Client: A tyrosine sits amid the site on my target, the XRE-family HTH domain of a Flavobacteriaceae DNA-binding transcriptional regulator.

The target is: MTNAQNFLKINRERTGLSLQDMATIIGYDVGNLSKIESGKLDANMRIALAYHIILKIPLERLFKYHYPEITFDCMERASKLKSVLEEGYPTTTVVKRITNLDIVIERLEGLHTHYASA

My starting minibinder is: SNMTKEERIDRNEALMEEFHQLMLKRLVLRIKAFKAGFTAEKLKAAGRDPKLAKRLERKHARLEKQIEAVERQMAAVAAKRDQ

Backbone model:
């Protein structure tokens, strides 16, 4: 399934740094960095933070469209988890988990409505 | 066909924005499809409202077809970036 694309390459290119320059500065394999920039490999925390720090671009801009995608995926999974817990015996622990899931789902619904409004 | 470096970057960014506008359209459809499918499943498990459950299953199927159409558009835009 085709998913959100990052803006790492575009922002690096606008600074004039080559891929090899960035790989050297970060201390990372240039081939794997190329895969990260193209979305063939997920950016790990170190690489995402390195681009944020070196290029002075907020993570929310580098991964702009990942936020709504992740928000929906998490909301979907949280809703399904809540439904599974509701089918079981309602121990005190389970009831507390359901209450906390409601809080999480409400927050995610608010966020994804904001991100995904057309 | 000899674009400057800046023109190539701008073209690629425009294609990324086009791709993501389609992705957001798909996200709206995915939300609607999830709600329809999830509600239908709960009604069936409870043995309640079989006519409504069937209608929601049909709605889910229609939305999944629309999602597939948008995904084809997304793939076409992504292929332009590789050129």
């Amino acid at each position: 399934m085709t998913n959100a694309q990052n803006f790492l390459k575009i922002n690096r290119e606008r600074t004039g740094l080559s891929l090899q320059d960035m790989a050297t500065i970060i201390g990372y394999d240039v081939g794997n960095l190329s895969k990260i920039e193209s979305g063939k490999l997920d950016a790990n925390m170190r690489i995402a933070l390195a681009y944020h720090i070196i290029l002075k671009i907020p993570l929310e801009r580098l991964f702009k469209y990942h936020y709504p995608e992740i928000t929906f995926d998490c909301m979907e999974r949280a809703s399904k988890l809540k439904s599974v817990l509701e089918e079981g015996y309602p121990t005190t622990t389970v009831v507390k988990r359901i209450t906390n899931l409601d809080i999480v789902i409400e927050r995610l619904e608010g966020l994804h409505t904001h991100y995904a409004s057309a | 066909s000899n674009m400057t470096k800046e023109e190539r970057i701008d073209r690629n960014e425009a294609l990324m924005e086009e791709f993501h506008q389609l992705m957001l359209k798909r996200l709206v459809l995915r939300i609607k499809a999830f709600k329809a499918g999830f509600t239908a499943e709960k009604l069936k498990a409870a043995g309640r409202d079989p006519k409504l459950a069937k209608r929601l299953e049909r709605k889910h199927a229609r939305l999944e077809k629309q999602i597939e159409a948008v995904e084809r558009q997304m793939a076409a835009v992504a292929a332009k970036r590789d050129q």

Consultant: Every structure here, and every gain, loss or tie, is computed rather than measured. Each step modifies the reference, the best binder so far.

Client: Step 1 swaps binder Phe19 to Leu and Leu27 to Ile. Phe19 touches target Thr2 and Gln5; Leu27 touches target Pro68 and Phe72. Does this retain, exceed or fall short of the reference's binding?

Consultant: It is predicted to fall short. No reliable pose emerges, and neither swap can be blamed alone.

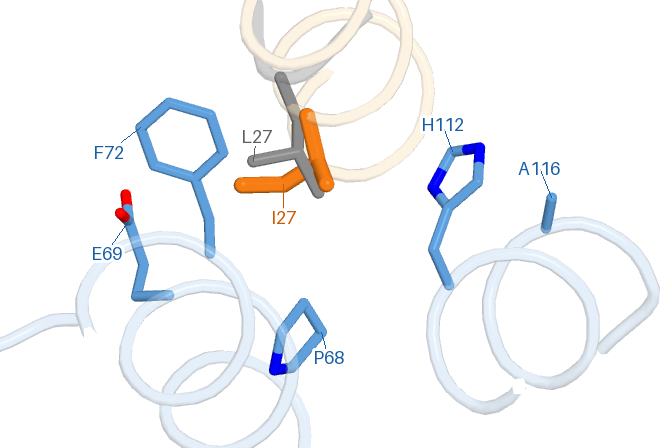
Leu27 to Ile near target Pro68 and Phe72, with the old side chain gray, the new orange and target residues blue. Only one of the repeated predictions is pictured each time, with dashes for its possible hydrogen bonds; the discussion ignores those that don't recur across predictions.

Client: Step 2 swaps Phe34, which rests against target Glu76, Ser79 and Lys80, to Gln. Is it worth pursuing?

Consultant: No, predicted binding is far worse. Placement becomes uncertain; a flexible amide probably cannot replace the ring's broad packing surface.

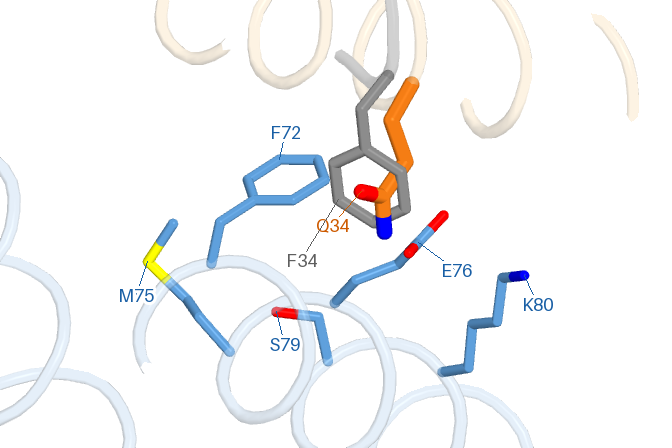
Phe34 to Gln near target Glu76, Ser79 and Lys80.

Client: Step 3 swaps Glu17, which hydrogen-bonds to target Tyr65, to Asp. What happens to affinity?

Consultant: Computed affinity decreases. Asp only grazes Tyr65, apparently too short to keep the bond.

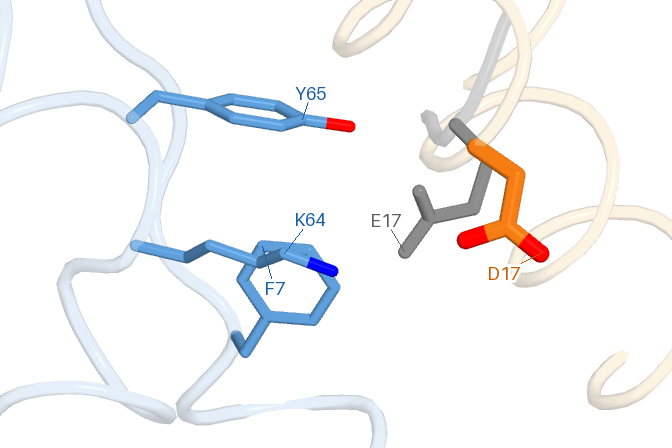
Glu17 to Asp near target Lys64 and Tyr65.

Client: Step 4 pairs Glu17 to Asp with Ile9 to Val. Ile9 lies against target Glu13 and Arg14. Weaker or stronger?

Consultant: Much weaker, by prediction, with no dependable pose. Since Asp17 alone costs less, trimming Ile9 probably removes useful packing.

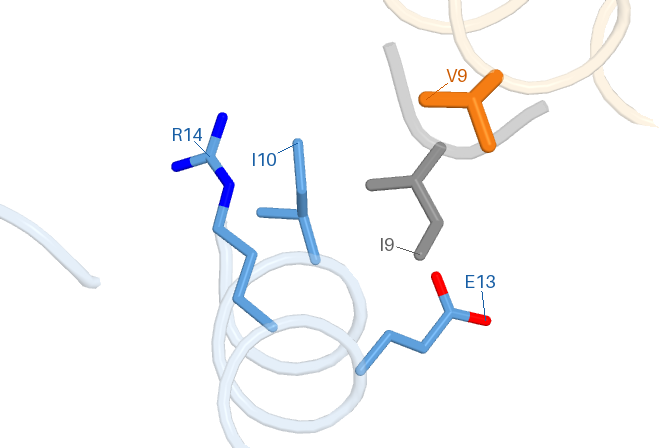
Ile9 to Val near target Ile10, Glu13 and Arg14.

Client: Step 5 swaps Leu24 to Ile and Val28 to Met. Leu24 touches target Tyr65 and Pro68; Val28 has no steady partner. Which way does affinity shift?

Consultant: Downward, in the prediction. Both new residues meet target Ala116, but binder positions 17 and 24 lose Tyr65, perhaps a poor trade.

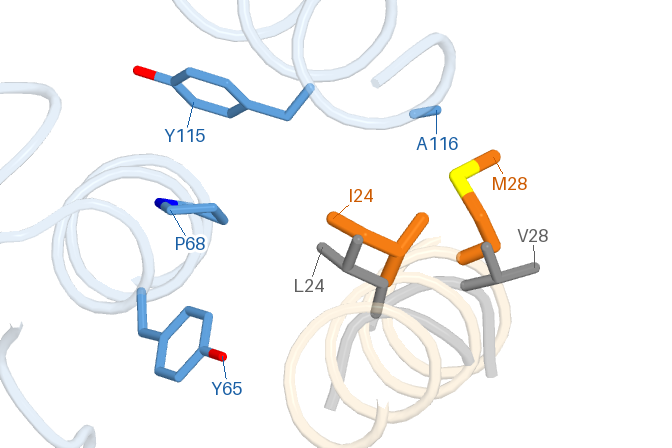
Leu24 to Ile and Val28 to Met near target Tyr65 and Ala116.

Client: Step 6 swaps His20 to Asp, Met23 to Leu and Met74 to Leu. On the target, His20 contacts Gln5 and Tyr65, Met23 meets Ala4 and Tyr65, and Met74 touches Thr2. How does binding compare?

Consultant: Modelled binding falls short of the reference. Without a trustworthy pose, contacts cannot say why.

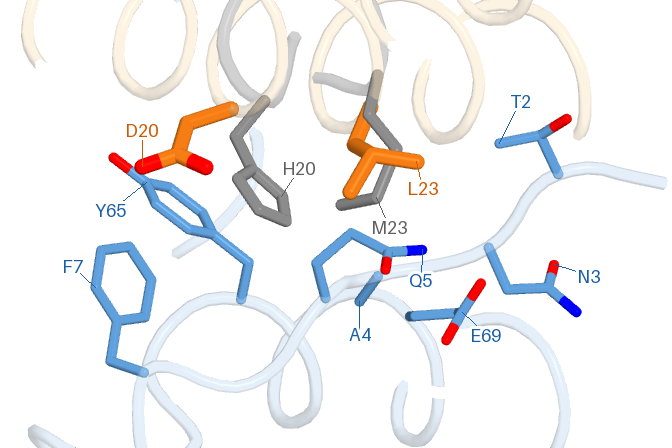
His20 to Asp and Met23 to Leu, overlaid on the earlier pose, near target Gln5 and Tyr65.

Client: Step 7 swaps Ile9 to Met, Leu24 to Phe and Phe38 to Pro. Their target partners include Arg14, Tyr65 and Lys80, respectively. Worth pursuing?

Consultant: No, expected binding is far worse, and the pose is unresolved. Proline may disrupt the helix, though its effect isn't isolated.

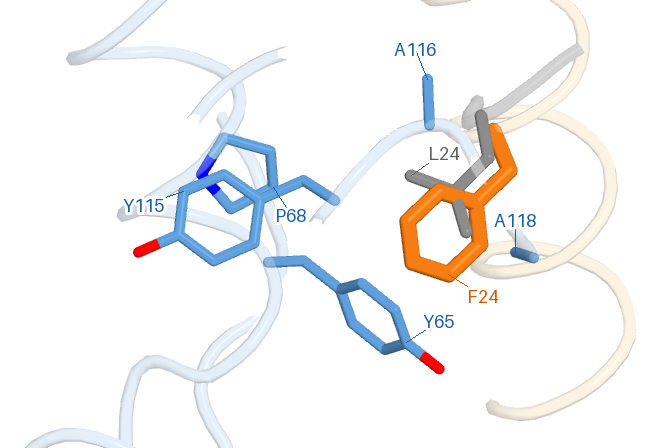
Leu24 to Phe near target Tyr65, Pro68 and Tyr115.

Client: Step 8 swaps Arg81, which brushes target Gln5 from the binder's second helix, to Leu. What is the effect?

Consultant: Predicted affinity decreases. Leu settles against Gln5, but binder Glu17 loses its bond to target Tyr65, which may contribute.

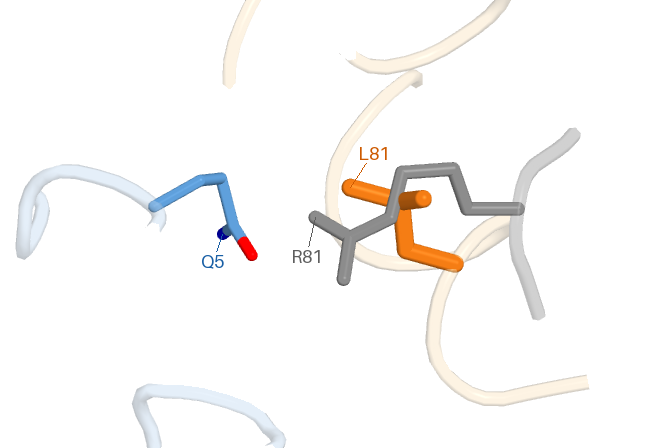
Arg81 to Leu near target Gln5.

Client: Step 9 swaps Leu27, still against target Pro68 and Phe72, to Gln. Weaker or stronger?

Consultant: Stronger, the prediction says, so this becomes the reference. Gln keeps touching Pro68 and hydrogen-bonds to its backbone, while binder Glu17 trades target Tyr65 for a salt bridge with Lys64. Either new bond could help.

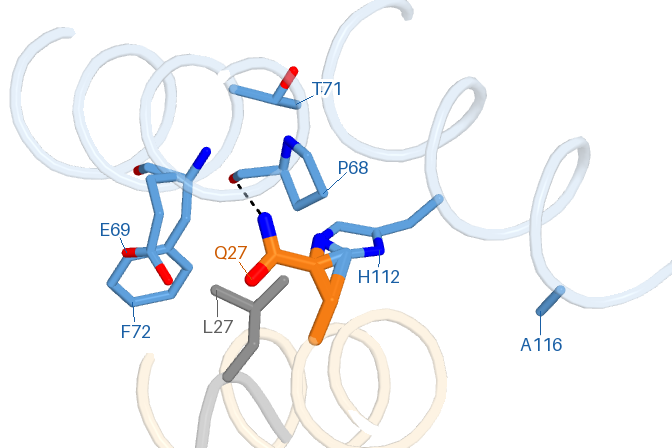
Leu27 to Gln near target Pro68 and Phe72.

Client: Step 10 swaps Phe19 to Tyr and His20 to Phe. Both currently touch target Tyr65, and His20 hydrogen-bonds to target Lys64's backbone. Which way does affinity move?

Consultant: Neither way; predicted affinity is about level, so the reference stays. Tyr19 keeps Tyr65, while Phe20 loses the hydrogen bond and reaches target Pro68, possibly an even exchange.

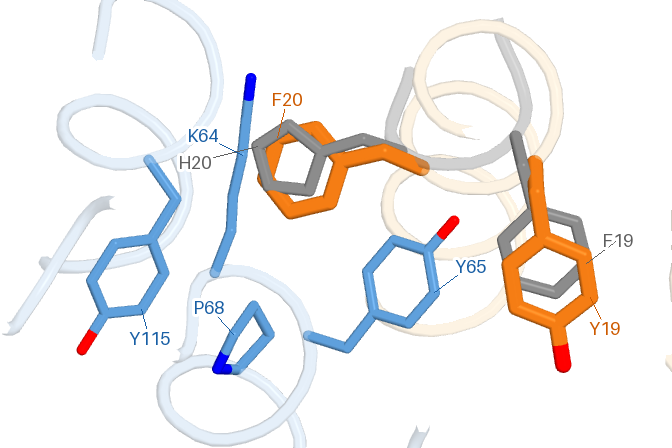
His20 to Phe and Phe19 to Tyr near target Lys64, Tyr65 and Pro68.

Client: Step 11 swaps Ile9 to Tyr, Phe19 to Asn and Phe38 to Met. The originals pack around target Ile10, Tyr65 and Lys80, respectively. Does binding match, beat or trail the reference?

Consultant: It is predicted to trail badly, with no credible pose. Packing may suffer anywhere along the helix.

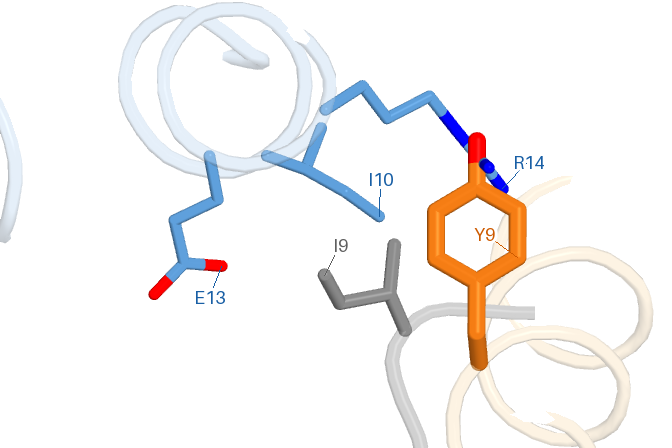
Ile9 to Tyr, overlaid on the earlier pose, near target Ile10, Glu13 and Arg14.

Client: Step 12 swaps Met16 to Gln, Phe19 to Leu and Arg30 to Lys. On the target, Met16 contacts Gln5, Phe7 and Tyr65, Phe19 touches Tyr65, and Arg30 pairs with Glu69 and touches Phe72. Worth pursuing?

Consultant: No, computed binding is far worse. The binder shifts: Gln16 bonds to target Asn3's backbone, Leu19 skims Asn3, and Lys30 keeps Phe72 without the salt bridge. Binder Ile9 also loses its packing, so the damage seems widespread.

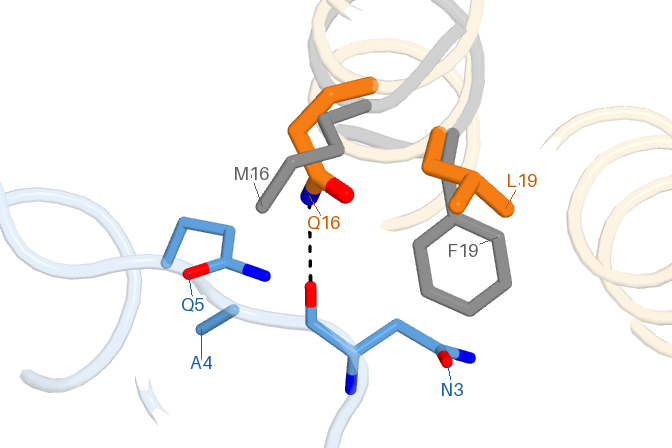
Met16 to Gln and Phe19 to Leu near target Asn3 and Gln5, with the old binder overlaid on the new pose.

Client: Step 13 swaps binder Ile9 to Arg, Glu13 to Trp and Met23 to Trp. The first two contact target Ile10 and Arg14; Met23 touches target Tyr65 and Glu69. Up or down?

Consultant: Sharply down in predicted affinity, with no settled pose. Removing a salt bridge to Arg14 while adding positive charge nearby may hurt, as may the tryptophans' bulk.

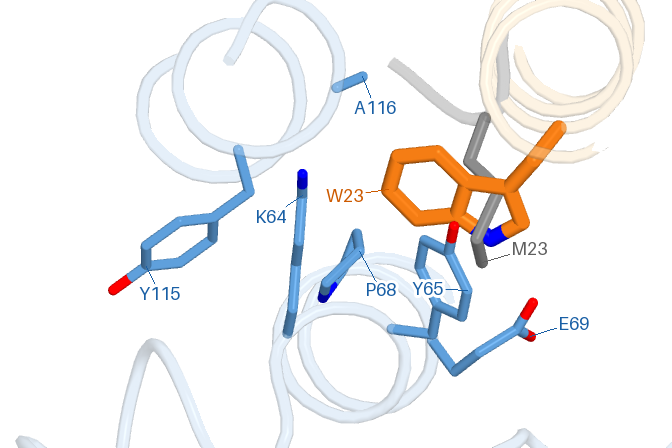
Met23 to Trp near target Tyr65 and Glu69.

Client: Step 14 combines Phe19 to Tyr, His20 to Phe and Gln27 to Leu. Their target contacts include Tyr65, Lys64 and Pro68, respectively. How does this compare?

Consultant: It exceeds the reference in predicted binding, and all three swaps carry forward. Both rings touch Tyr65, and Leu27 nestles among target Pro68, Phe72, His112 and Tyr115. Only Leu27 distinguishes this from step 10, yet Gln wins in step 9, so the preference apparently depends on its neighbours.

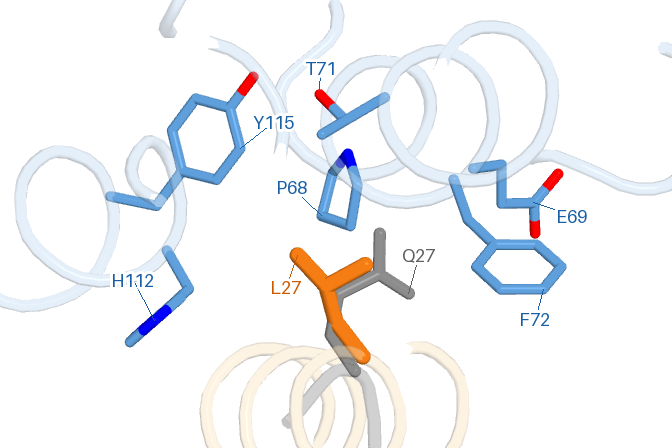
Gln27 to Leu near target Pro68, Phe72, His112 and Tyr115.

Client: Step 15 swaps Glu6 to Gln, Asn12 to Leu and that nestled Leu27 to Val. Glu6 pairs with target Arg14; Asn12 grazes target Ile10. Worth pursuing?

Consultant: No, it is expected to bind worse. Leu12 meets Ile10, but Gln6 loses the salt bridge and Val27 keeps only target Phe72. Either loss could explain it.

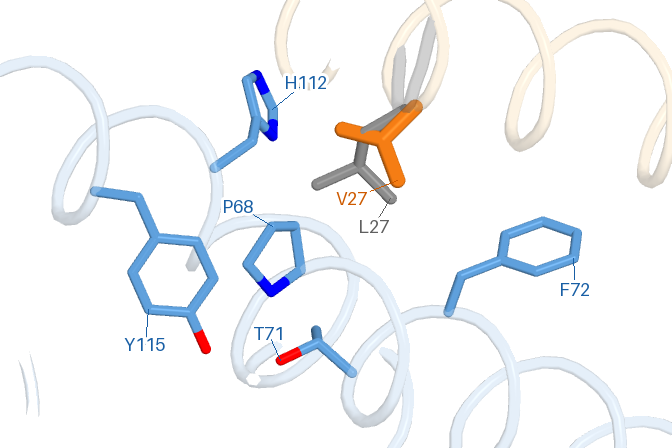
Leu27 to Val near target Pro68, Phe72 and His112.

Client: Step 16 swaps Asp10 to Glu and Arg81 to Glu. Asp10 pairs with target Arg14; Arg81 now hydrogen-bonds to target Gln5 and Tyr65. What is the effect?

Consultant: Nothing discernible in computed affinity, so neither is kept. Glu10 preserves the bridge, and Glu81 keeps Gln5 while exchanging Tyr65 for target Met1, plausibly breaking even.

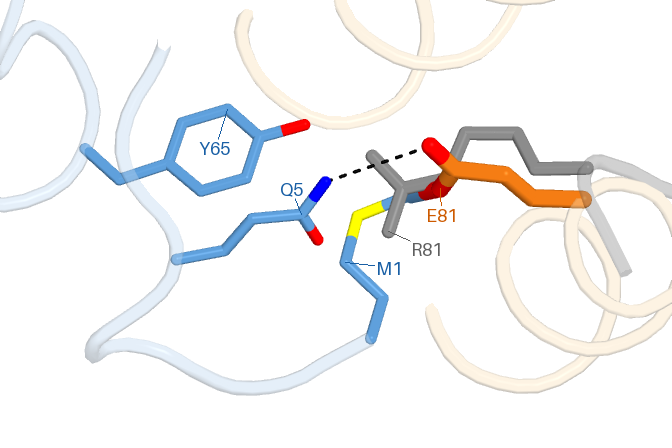
Arg81 to Glu near target Met1, Gln5 and Tyr65.

Client: Step 17 swaps Phe38, against target Ser79, Lys80 and Ser83, to Leu. Weaker or stronger?

Consultant: Probably neither; predicted binding is roughly equal, and the reference stands. Leu only brushes the serines, but binder Lys42 gains a hydrogen bond to Ser83, perhaps compensating.

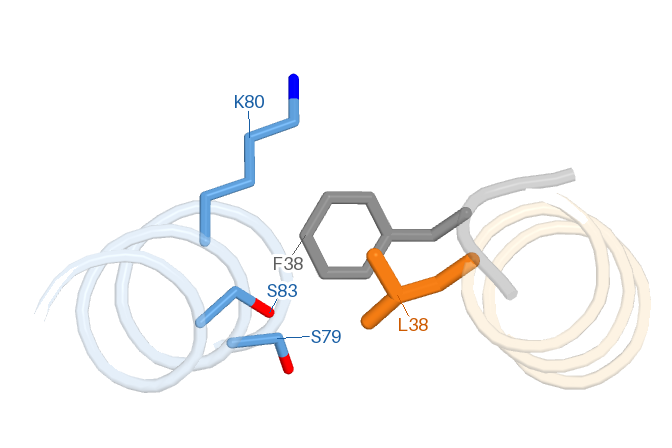
Phe38 to Leu near target Ser79, Lys80 and Ser83.

Client: Step 18 swaps Asn12 to Gln and Met23 to Gln. Asn12 scarcely reaches target Ile10; Met23 lies against target Tyr65 and Glu69. Which way does affinity go?

Consultant: Upward, by prediction, and both are kept. Gln12 packs against Ile10. Gln23 touches target Tyr65 and Pro68 and hydrogen-bonds to Tyr65's backbone and to Glu69. Longer reach at 12 and polar bonding at 23 may both contribute.

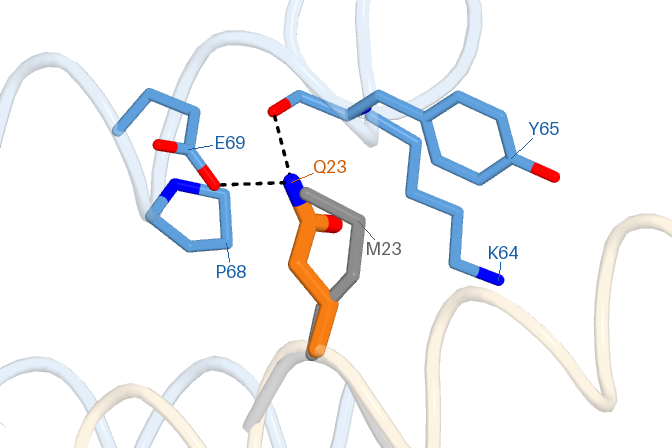
Met23 to Gln near target Tyr65, Pro68 and Glu69.

Client: Which design comes out best?

Consultant: That one, predicted to bind far better than the start. It carries Asn12 to Gln, Phe19 to Tyr, His20 to Phe and Met23 to Gln.

Its sequence is: SNMTKEERIDRQEALMEEYFQLQLKRLVLRIKAFKAGFTAEKLKAAGRDPKLAKRLERKHARLEKQIEAVERQMAAVAAKRDQ

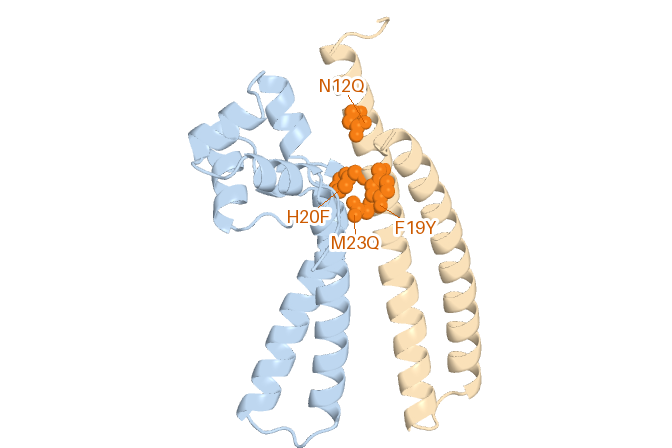
The final complex, with the target pale blue, the binder pale orange and changed side chains as orange spheres.

Client: What does this target want from a binder?

Consultant: The predictions favor a long helix mixing nonpolar packing with salt bridges. Around target Tyr65 and Pro68, they favor aromatics at binder positions 19 and 20 together with Leu27, plus a hydrogen-bonding Gln23, tested only alongside Gln12. Near target Ile10 and Arg14, they favor binder Ile9, Met16 and acids at 10 and 13. Binder Glu17 complements target Lys64, while Arg26 and Arg30 complement target Glu69. Farther along, binder Phe34 supplies a broad ring, whereas position 38 tolerates Leu.

They disfavor Gln at 34, Leu at 81 and shorter side chains at 9 and 17. Combinations putting proline or tryptophan into the binding helix also fare poorly, though individual blame remains uncertain.